# Designing a minibinder against YagA

Target, the YagA protein from Enterobacterales: MKVLTFKNDTVSVGDVFVSSWGYEQTNVTFYQVLSVHGKKTVTVREIRANSEYTDSMVGFKTPVLNDFTGECFKRQIKDFGDELAIKIEDFETAYKTLPEEKHRFSSYY

Starting minibinder, 88 residues: QAFLVRVYVNGKLVERKNAMPDGNNIVVPFTDDDGRTYRAEATVVENDDGTFDATVTVVDANDVEYEATADAYRMDDQPFLDVDVTIQ

In silico complex, binder last:
């Protein structure tokens, strides 16, 4: 079983990355590692999320493992010391997260 | 380019968000462990040498201010904004 090793953490198949983004609202997107390659390359794919509302348009998202959407793509892990990340787009970087961790979202300010 | 904003309340990370500046301003809402809501309102200016000057005001829903500091820097071409807030 191959594991990518970094200064303070590792990356394995099945690990989850999360991005939180938006100006006023907060959007949350999850990506799951499908395979690992070389020293720092992963193949990832977006997964769907469960939403638990605490108010009308505010709540927490958690990932639904293996519930894939869209196409897979390759990224290199960036090691920022206290967290591991992948750059999804110029405006969206995702960070390694535990699959049970809840991430706050909102549809308005 | 979006900043990776990290908000620490009394040393604990409570918010991690990609935030696009509006001009020199970055605003990030966050919540403490008790469910109280706040916002960090930062001004971040990049200097000619690539360093940043950053200041921040942290307020609650009633515009009460809390002691806070900001540090902005770049790592692997990714700009970061770390906000440290003290709340009793």

The modelled site on YagA spanned several strands and their neighboring loops. It included the stretch from S19 to T26, the acidic pair D82 and E83, the basic residues K78, K87 and R104, and aromatic residues such as F60, F80, F91, Y95 and Y109. All structures and binding outcomes here were predicted, and none was tested experimentally.

Each design was made from the best one so far, called the reference, and compared with it. Mutations always refer to the binder.

## Binder strands 2, 3 and 6

Design 1 combined K17G in strand 2 with Y73R in strand 6, and computed binding stayed about the same. Neither it nor the starting design could be placed reliably on YagA, so there were no contacts to compare. The starting design remained the reference.

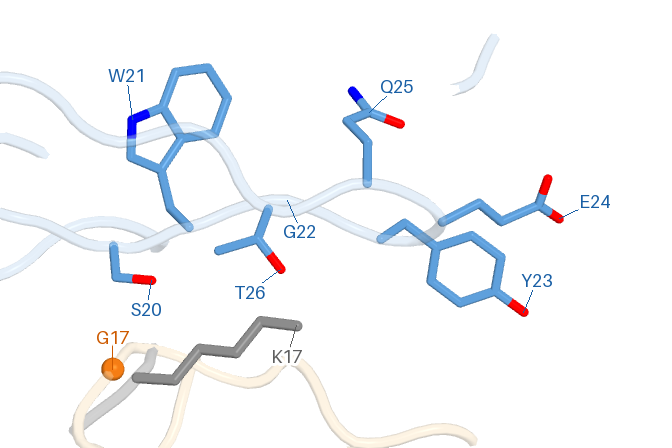
Binder K17G near target S20 to T26, with the old side chain in gray, the new residue in orange and the target residues in blue. Each close-up shows one of several predicted models, with close polar atoms joined by dashes; a bond that most other predictions lack is treated as absent in the text.

Design 2 carried R16F and N18D in strand 2 and D76L in a loop, and it underperformed in silico. Its placement was also uncertain, which left the decline without a structural explanation. The mutations were dropped.

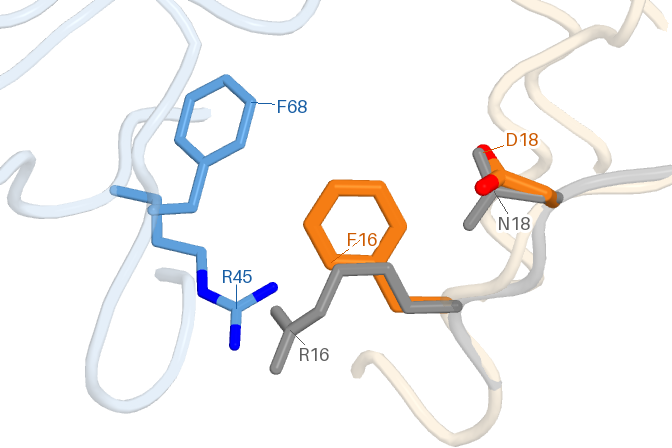
Binder R16F and N18D with target R45 and F68, the old binder superimposed on the new pose.

Design 3 paired T31M in strand 3 with D71T in strand 6, and predicted affinity rose. The binder now took up a defined position, with M31 against target R104 and binder T71 making no lasting contact. Methionine is longer and more flexible than threonine and can lie along the aliphatic part of an arginine. That made T31M a plausible contributor, although neither mutation was tested alone. Both were carried forward in the new reference.

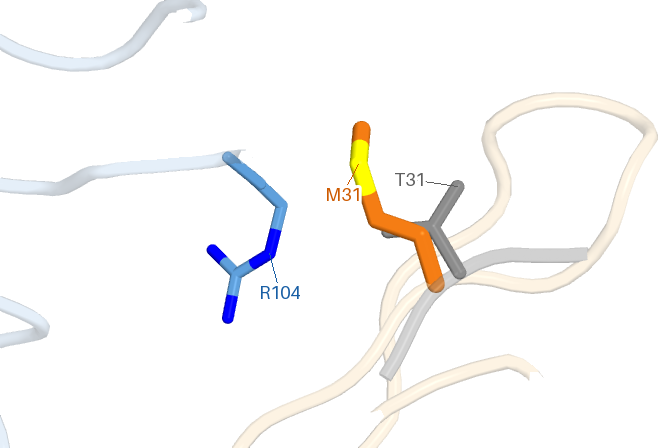
Binder T31M beside target R104.

Design 4, with K17G, M20R and M75E, was computed to be unfavorable. In the reference, binder K17 lay against target S20, W21, G22 and T26, hydrogen bonding to T26 and to the backbone of the target loop at G22, Y23 and Q25. Binder M20, in a loop, rested on target F91, and binder M75, in strand 6, on target F80. The mutations removed the lysine side chain and put charges where nonpolar groups had met aromatic rings. Any of them could explain why the binder no longer docked convincingly, and none was kept.

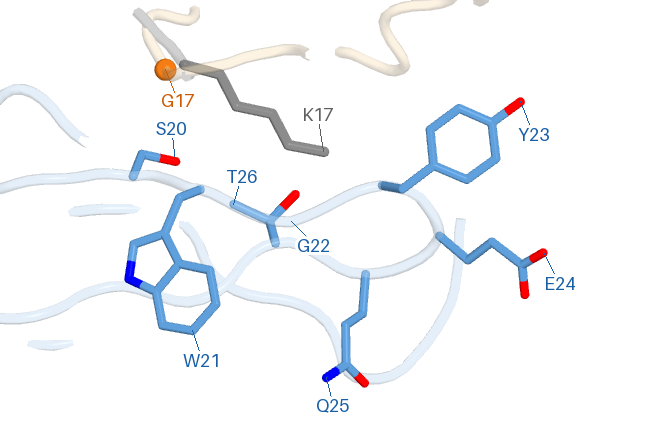
Binder K17G and the target segment from S20 to T26.

Design 5 introduced R16A and Q78N, and computed binding went down sharply. Binder R16 had formed a salt bridge with target E83, leaned on target Y95 and made a backbone hydrogen bond to target S20. Binder Q78, in strand 7, had touched target F80 and hydrogen bonded to target T93. Alanine cannot pair with a carboxylate, and asparagine has a shorter reach than glutamine, so either change may have mattered. The binder's placement became unreliable, and design 3 stayed the reference.

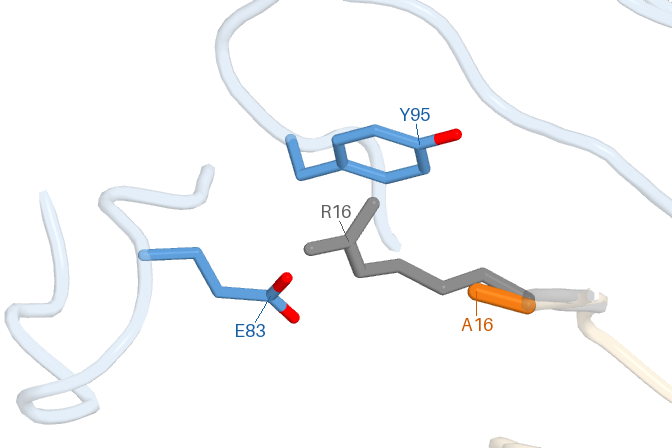
Binder R16A with target E83 and Y95, the variant superimposed on the earlier pose.

Design 6, with P29R in strand 3 and T43E in strand 4, left predicted affinity essentially unchanged. Binder R29 kept the backbone hydrogen bond that proline had made to target R104 and added packing against target Y109. Binder position 43 had no persistent partner before or after. A bond made through the main chain can survive a change of side chain, which may be why arginine was tolerated. Neither mutation was adopted.

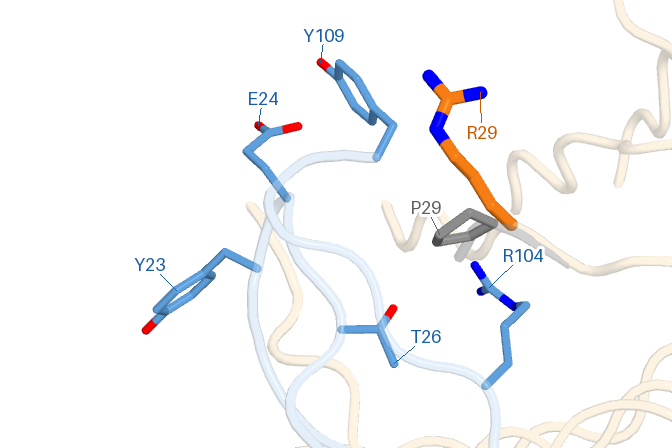
Binder P29R with target Y23, E24, T26, R104 and Y109.

Design 7 combined R16P, P29G and F80Y and was far less likely to bind, by the model. No dependable complex was predicted. Proline at binder position 16 removed the charge that had paired with target E83, and it generally fits poorly within a strand. Glycine may have loosened strand 3, while the tyrosine added a hydroxyl where binder F80 had met the target's own F80. These effects could not be separated, and all were discarded.

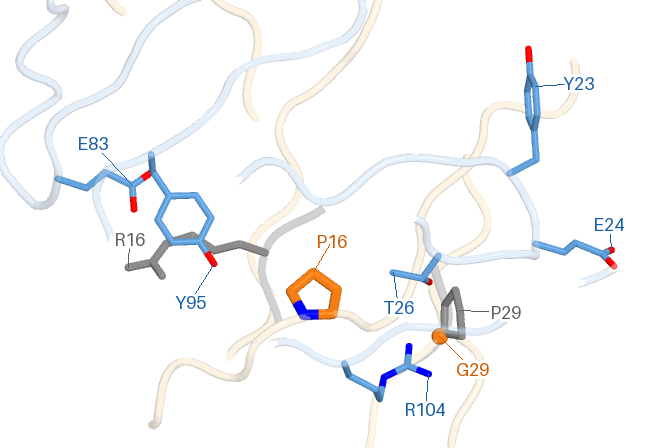
Binder R16P and P29G, superimposed on the earlier pose, with target residues including T26, E83, Y95 and R104.

Design 8 made the single mutation L13V in strand 2 and outperformed the reference in silico. Neither leucine nor valine engaged the target steadily, and the backbone hydrogen bond from binder R16 to target S20 disappeared, so the contacts did not explain the gain. Valine's preference for β-strands may have helped the binder's own fold. This design became the reference.

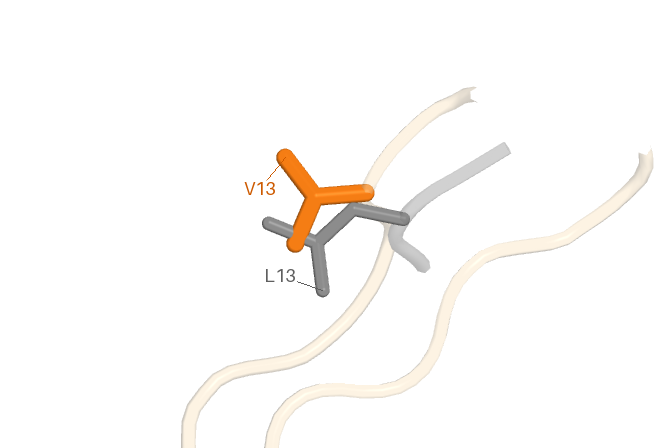
Binder L13V, with no target residue near enough to be drawn.

Design 9 tested P29A alone, which was computed to be neutral. In this reference, binder P29 only grazed target T26 and R104, and alanine made similarly faint contact with target R104 and Y109. The proline ring seemed to contribute little, but replacing it brought no clear benefit, and design 8 was retained.

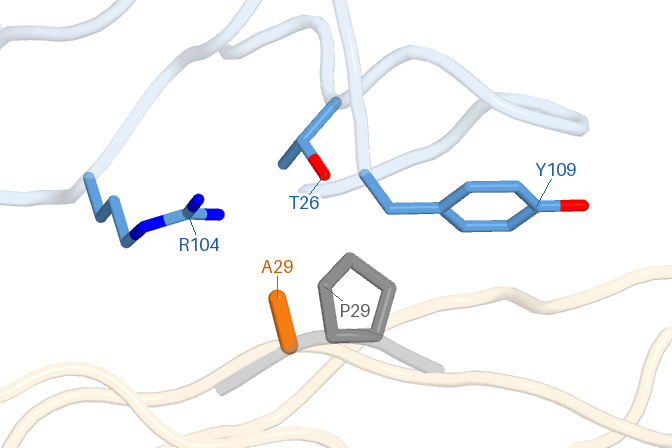
Binder P29A near target T26, R104 and Y109.

Design 10 paired K17G with M75D, and predicted affinity fell steeply. Glycine could not reproduce the packing and hydrogen bonds of binder K17 around target G22, Q25 and T26, while aspartate put a short, charged group where methionine had met target F80. The binder lost its defined position, as in design 4. Both designs combined K17G with an acid at position 75, so the share of each change remained unknown. The reference did not change.

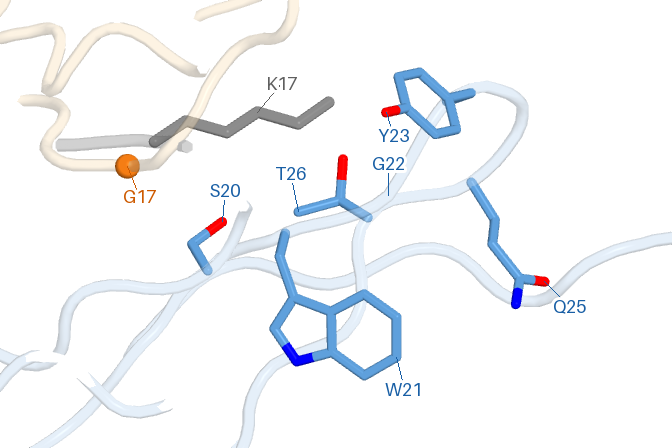
Binder K17G with target S20, W21, G22, Y23, Q25 and T26.

## The surfaces around target F80, D82 and Y109

Design 11 brought together Y8R, P29A and A61E, and computed binding went up. In strand 1, binder Y8 had only brushed target D82, whereas R8 formed a salt bridge with it. Binder A29 now made a backbone hydrogen bond to target R104 and sat against target Y109, while binder E61, in a loop, had no steady target partner. Elsewhere, binder E15 gained a salt bridge to target R104 and binder V27 reached target Y109, although binder N18 lost touch with target F91.

Because P29A alone had been neutral, the gain probably needed at least one of the other mutations. The new charge pair with target D82 was the most direct candidate, but it was not isolated. All three mutations entered the reference.

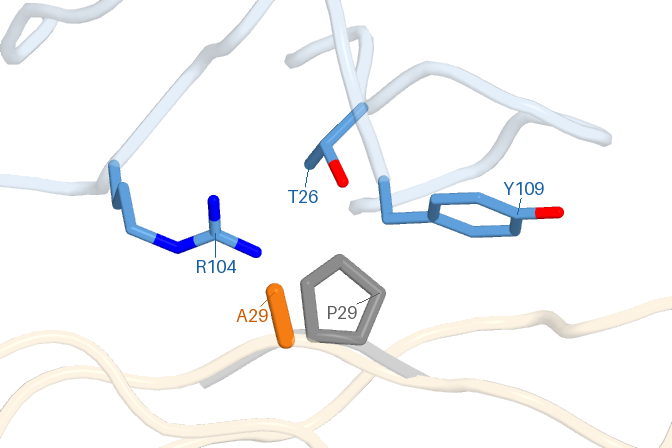
Binder P29A with target T26, R104 and Y109.

Design 12 carried N24D, V44I and M75F and performed on a par with the reference in silico. Binder positions 24, in a loop, and 44, in strand 4, made no stable contact with the target in either form. Binder F75 lay against target F80 as methionine had, keeping that contact nonpolar. Binder N18 picked up contacts with target F91 and T93 without an evident overall benefit, and design 11 remained the reference.

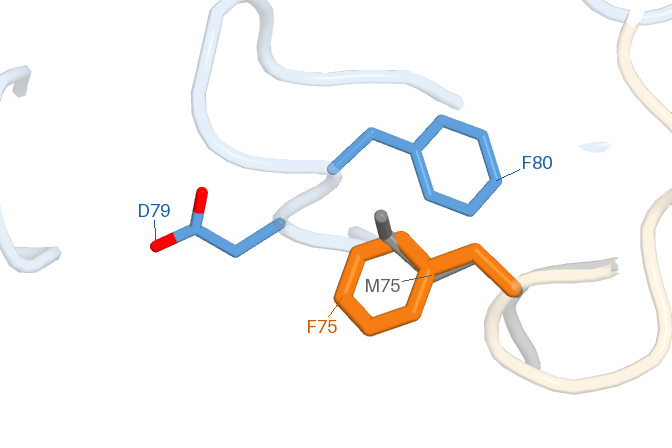
Binder M75F beside target D79 and F80.

Design 13 combined V44I and M75F with P79L and was computed to be favorable. Binder F75 again met target F80, and neither I44 nor L79 of the binder held a steady contact. The additions appeared elsewhere: binder R16 settled against target E83, binder N18 against target T93, and the backbone of binder D76 hydrogen bonded to target K78.

This design differed from design 12 only in having P79L and lacking N24D. Replacing a proline in strand 7 may have let the adjacent loop fit the target better, though N24D might instead have masked a benefit of the shared mutations. Design 13 became the reference.

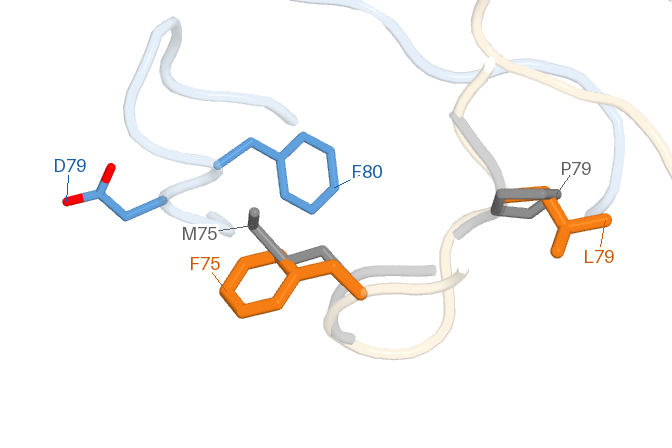
Binder M75F and P79L with target D79 and F80.

Design 14 made the single change A29Y, and predicted affinity fell. The tyrosine still touched target Y109, but the backbone hydrogen bond to target R104 was gone. So were the salt bridge from binder E15 to target R104 and the contact of binder V27 with target Y109. Arginine had been tolerated here in an earlier background, so length alone was an unlikely cause. The broad, rigid ring may have crowded its neighbors where a flexible chain could bend away. Alanine was kept.

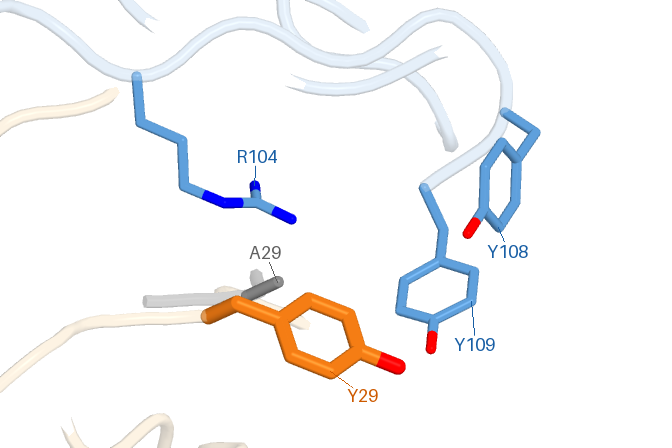
Binder A29Y with target R104, Y108 and Y109.

Design 15, with R16K, was about as likely to bind as the reference, by the model. Lysine preserved the salt bridge with target E83 and the contact with target Y95, losing only arginine's close packing on E83. This suggested that a long, positively charged side chain was sufficient here. The reference retained arginine.

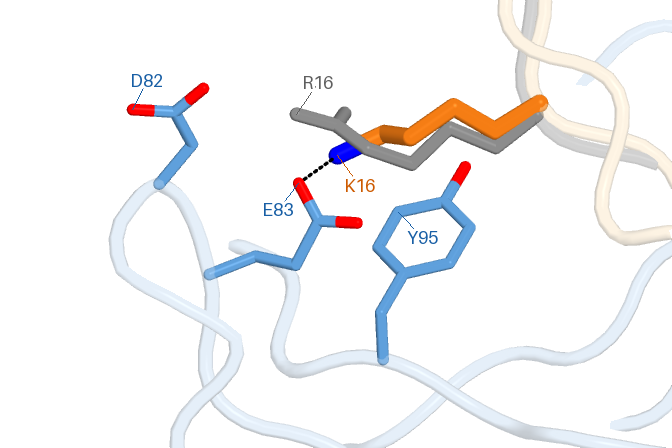
Binder R16K with target D82, E83 and Y95.

## Binder strands 7, 1 and 2 and their neighbors

Design 16 paired M31D with Q78I and underperformed in silico by a wide margin. Binder M31 had packed against target F60 and R104, and aspartate exchanged that packing for a salt bridge with R104. Binder I78 touched target K78, F80 and T93 but could not make glutamine's hydrogen bond to T93. Target R104 also lost its bonds to binder E15 and A29, and target T93 no longer packed with binder N18.

New contacts did appear, from binder L4 to target T93 and as salt bridges from binder D76 and D77 to target K78. Exposed charge pairs compete with water, and they may have been poor compensation for the lost packing and hydrogen bonds. Neither mutation could be blamed individually, and both were dropped.

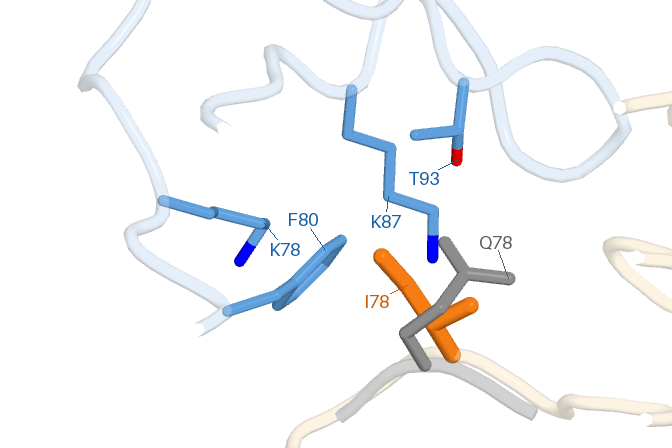
Binder Q78I with target K78, F80, K87 and T93.

Design 17 introduced R6N, R8G and R39M, which together were computed to be strongly unfavorable. In strand 1, binder R6 had formed salt bridges with target D82 and E83, and binder R8 with target D82. Neither replacement maintained contact with YagA. Binder position 39, in strand 4, only skimmed target Y108 as arginine, and target E24 and Y108 as methionine. The loss of positive charge facing the acidic pair was the likeliest cause, although glycine could also have destabilized the strand. The reference was unchanged.

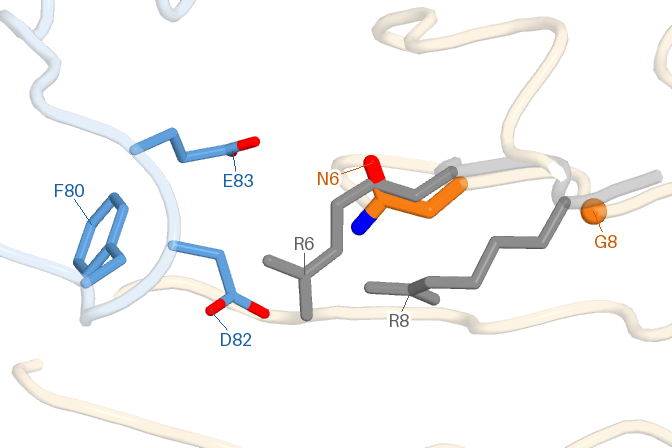
Binder R6N and R8G with target F80, D82 and E83.

Design 18 combined N18I with D22E, and computed binding went down substantially. Binder N18 had paired main chain to main chain with target S20, hydrogen bonded to the backbones of target S20 and T93, and nestled against target W21, E92 and T93. Binder D22, in a loop, had touched and hydrogen bonded to target Y23. Isoleucine's branched side chain offers no hydrogen bonds, and glutamate holds its charge farther out than aspartate. Either could have spoiled the fit, and the binder could no longer be placed with confidence. Neither was kept.

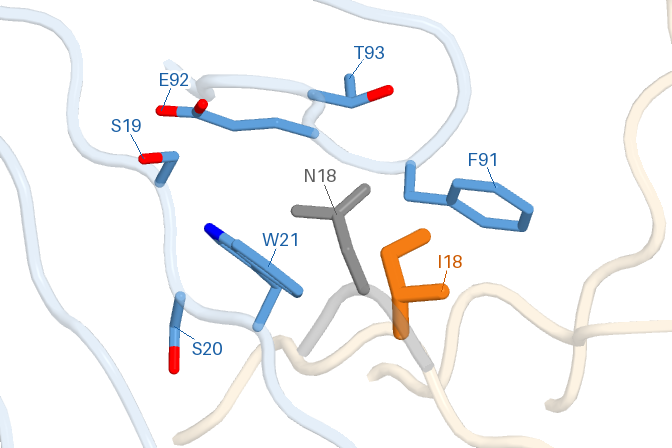
Binder N18I with target S19, S20, W21, F91, E92 and T93.

## The whole interface

The best design overall was design 13, which far outperformed the starting design in silico and had a confidently predicted interface. It carried Y8R, L13V, P29A, T31M, V44I, A61E, D71T, M75F and P79L.

Final minibinder: QAFLVRVRVNGKVVERKNAMPDGNNIVVAFMDDDGRTYRAEATIVENDDGTFDATVTVVDENDVEYEATATAYRFDDQLFLDVDVTIQ

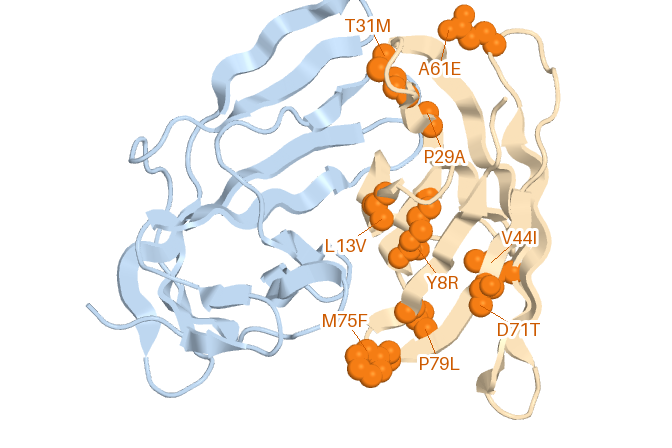
The final complex, with YagA in pale blue, the binder in pale orange and the side chains that differ from the start as orange spheres.

The predictions favored long, positively charged side chains at binder positions 6, 8 and 16, facing target D82 and E83, with either arginine or lysine serving at 16. They also favored keeping binder K17 and N18, which hydrogen bonded to the target backbone, along with binder D22 at target Y23 and binder Q78 at target T93.

Nonpolar side chains suited the target's phenylalanines: binder A2 and M20 at target F91, binder M31 at target F60, and binder F80 plus methionine or phenylalanine at position 75 at target F80. Around target R104 and Y109, the favored arrangement had an acidic E15, a nonpolar V27 and a small A29 on the binder. Valine at binder position 13 and leucine at 79 accompanied predicted gains without steady contacts of their own.

The predictions argued against removing the binder's basic side chains, putting charges at positions 20, 31 or 75, making 18 or 78 nonpolar, and placing tyrosine at 29. Only the last of these was tested alone, so the others remained inferences from combined mutations.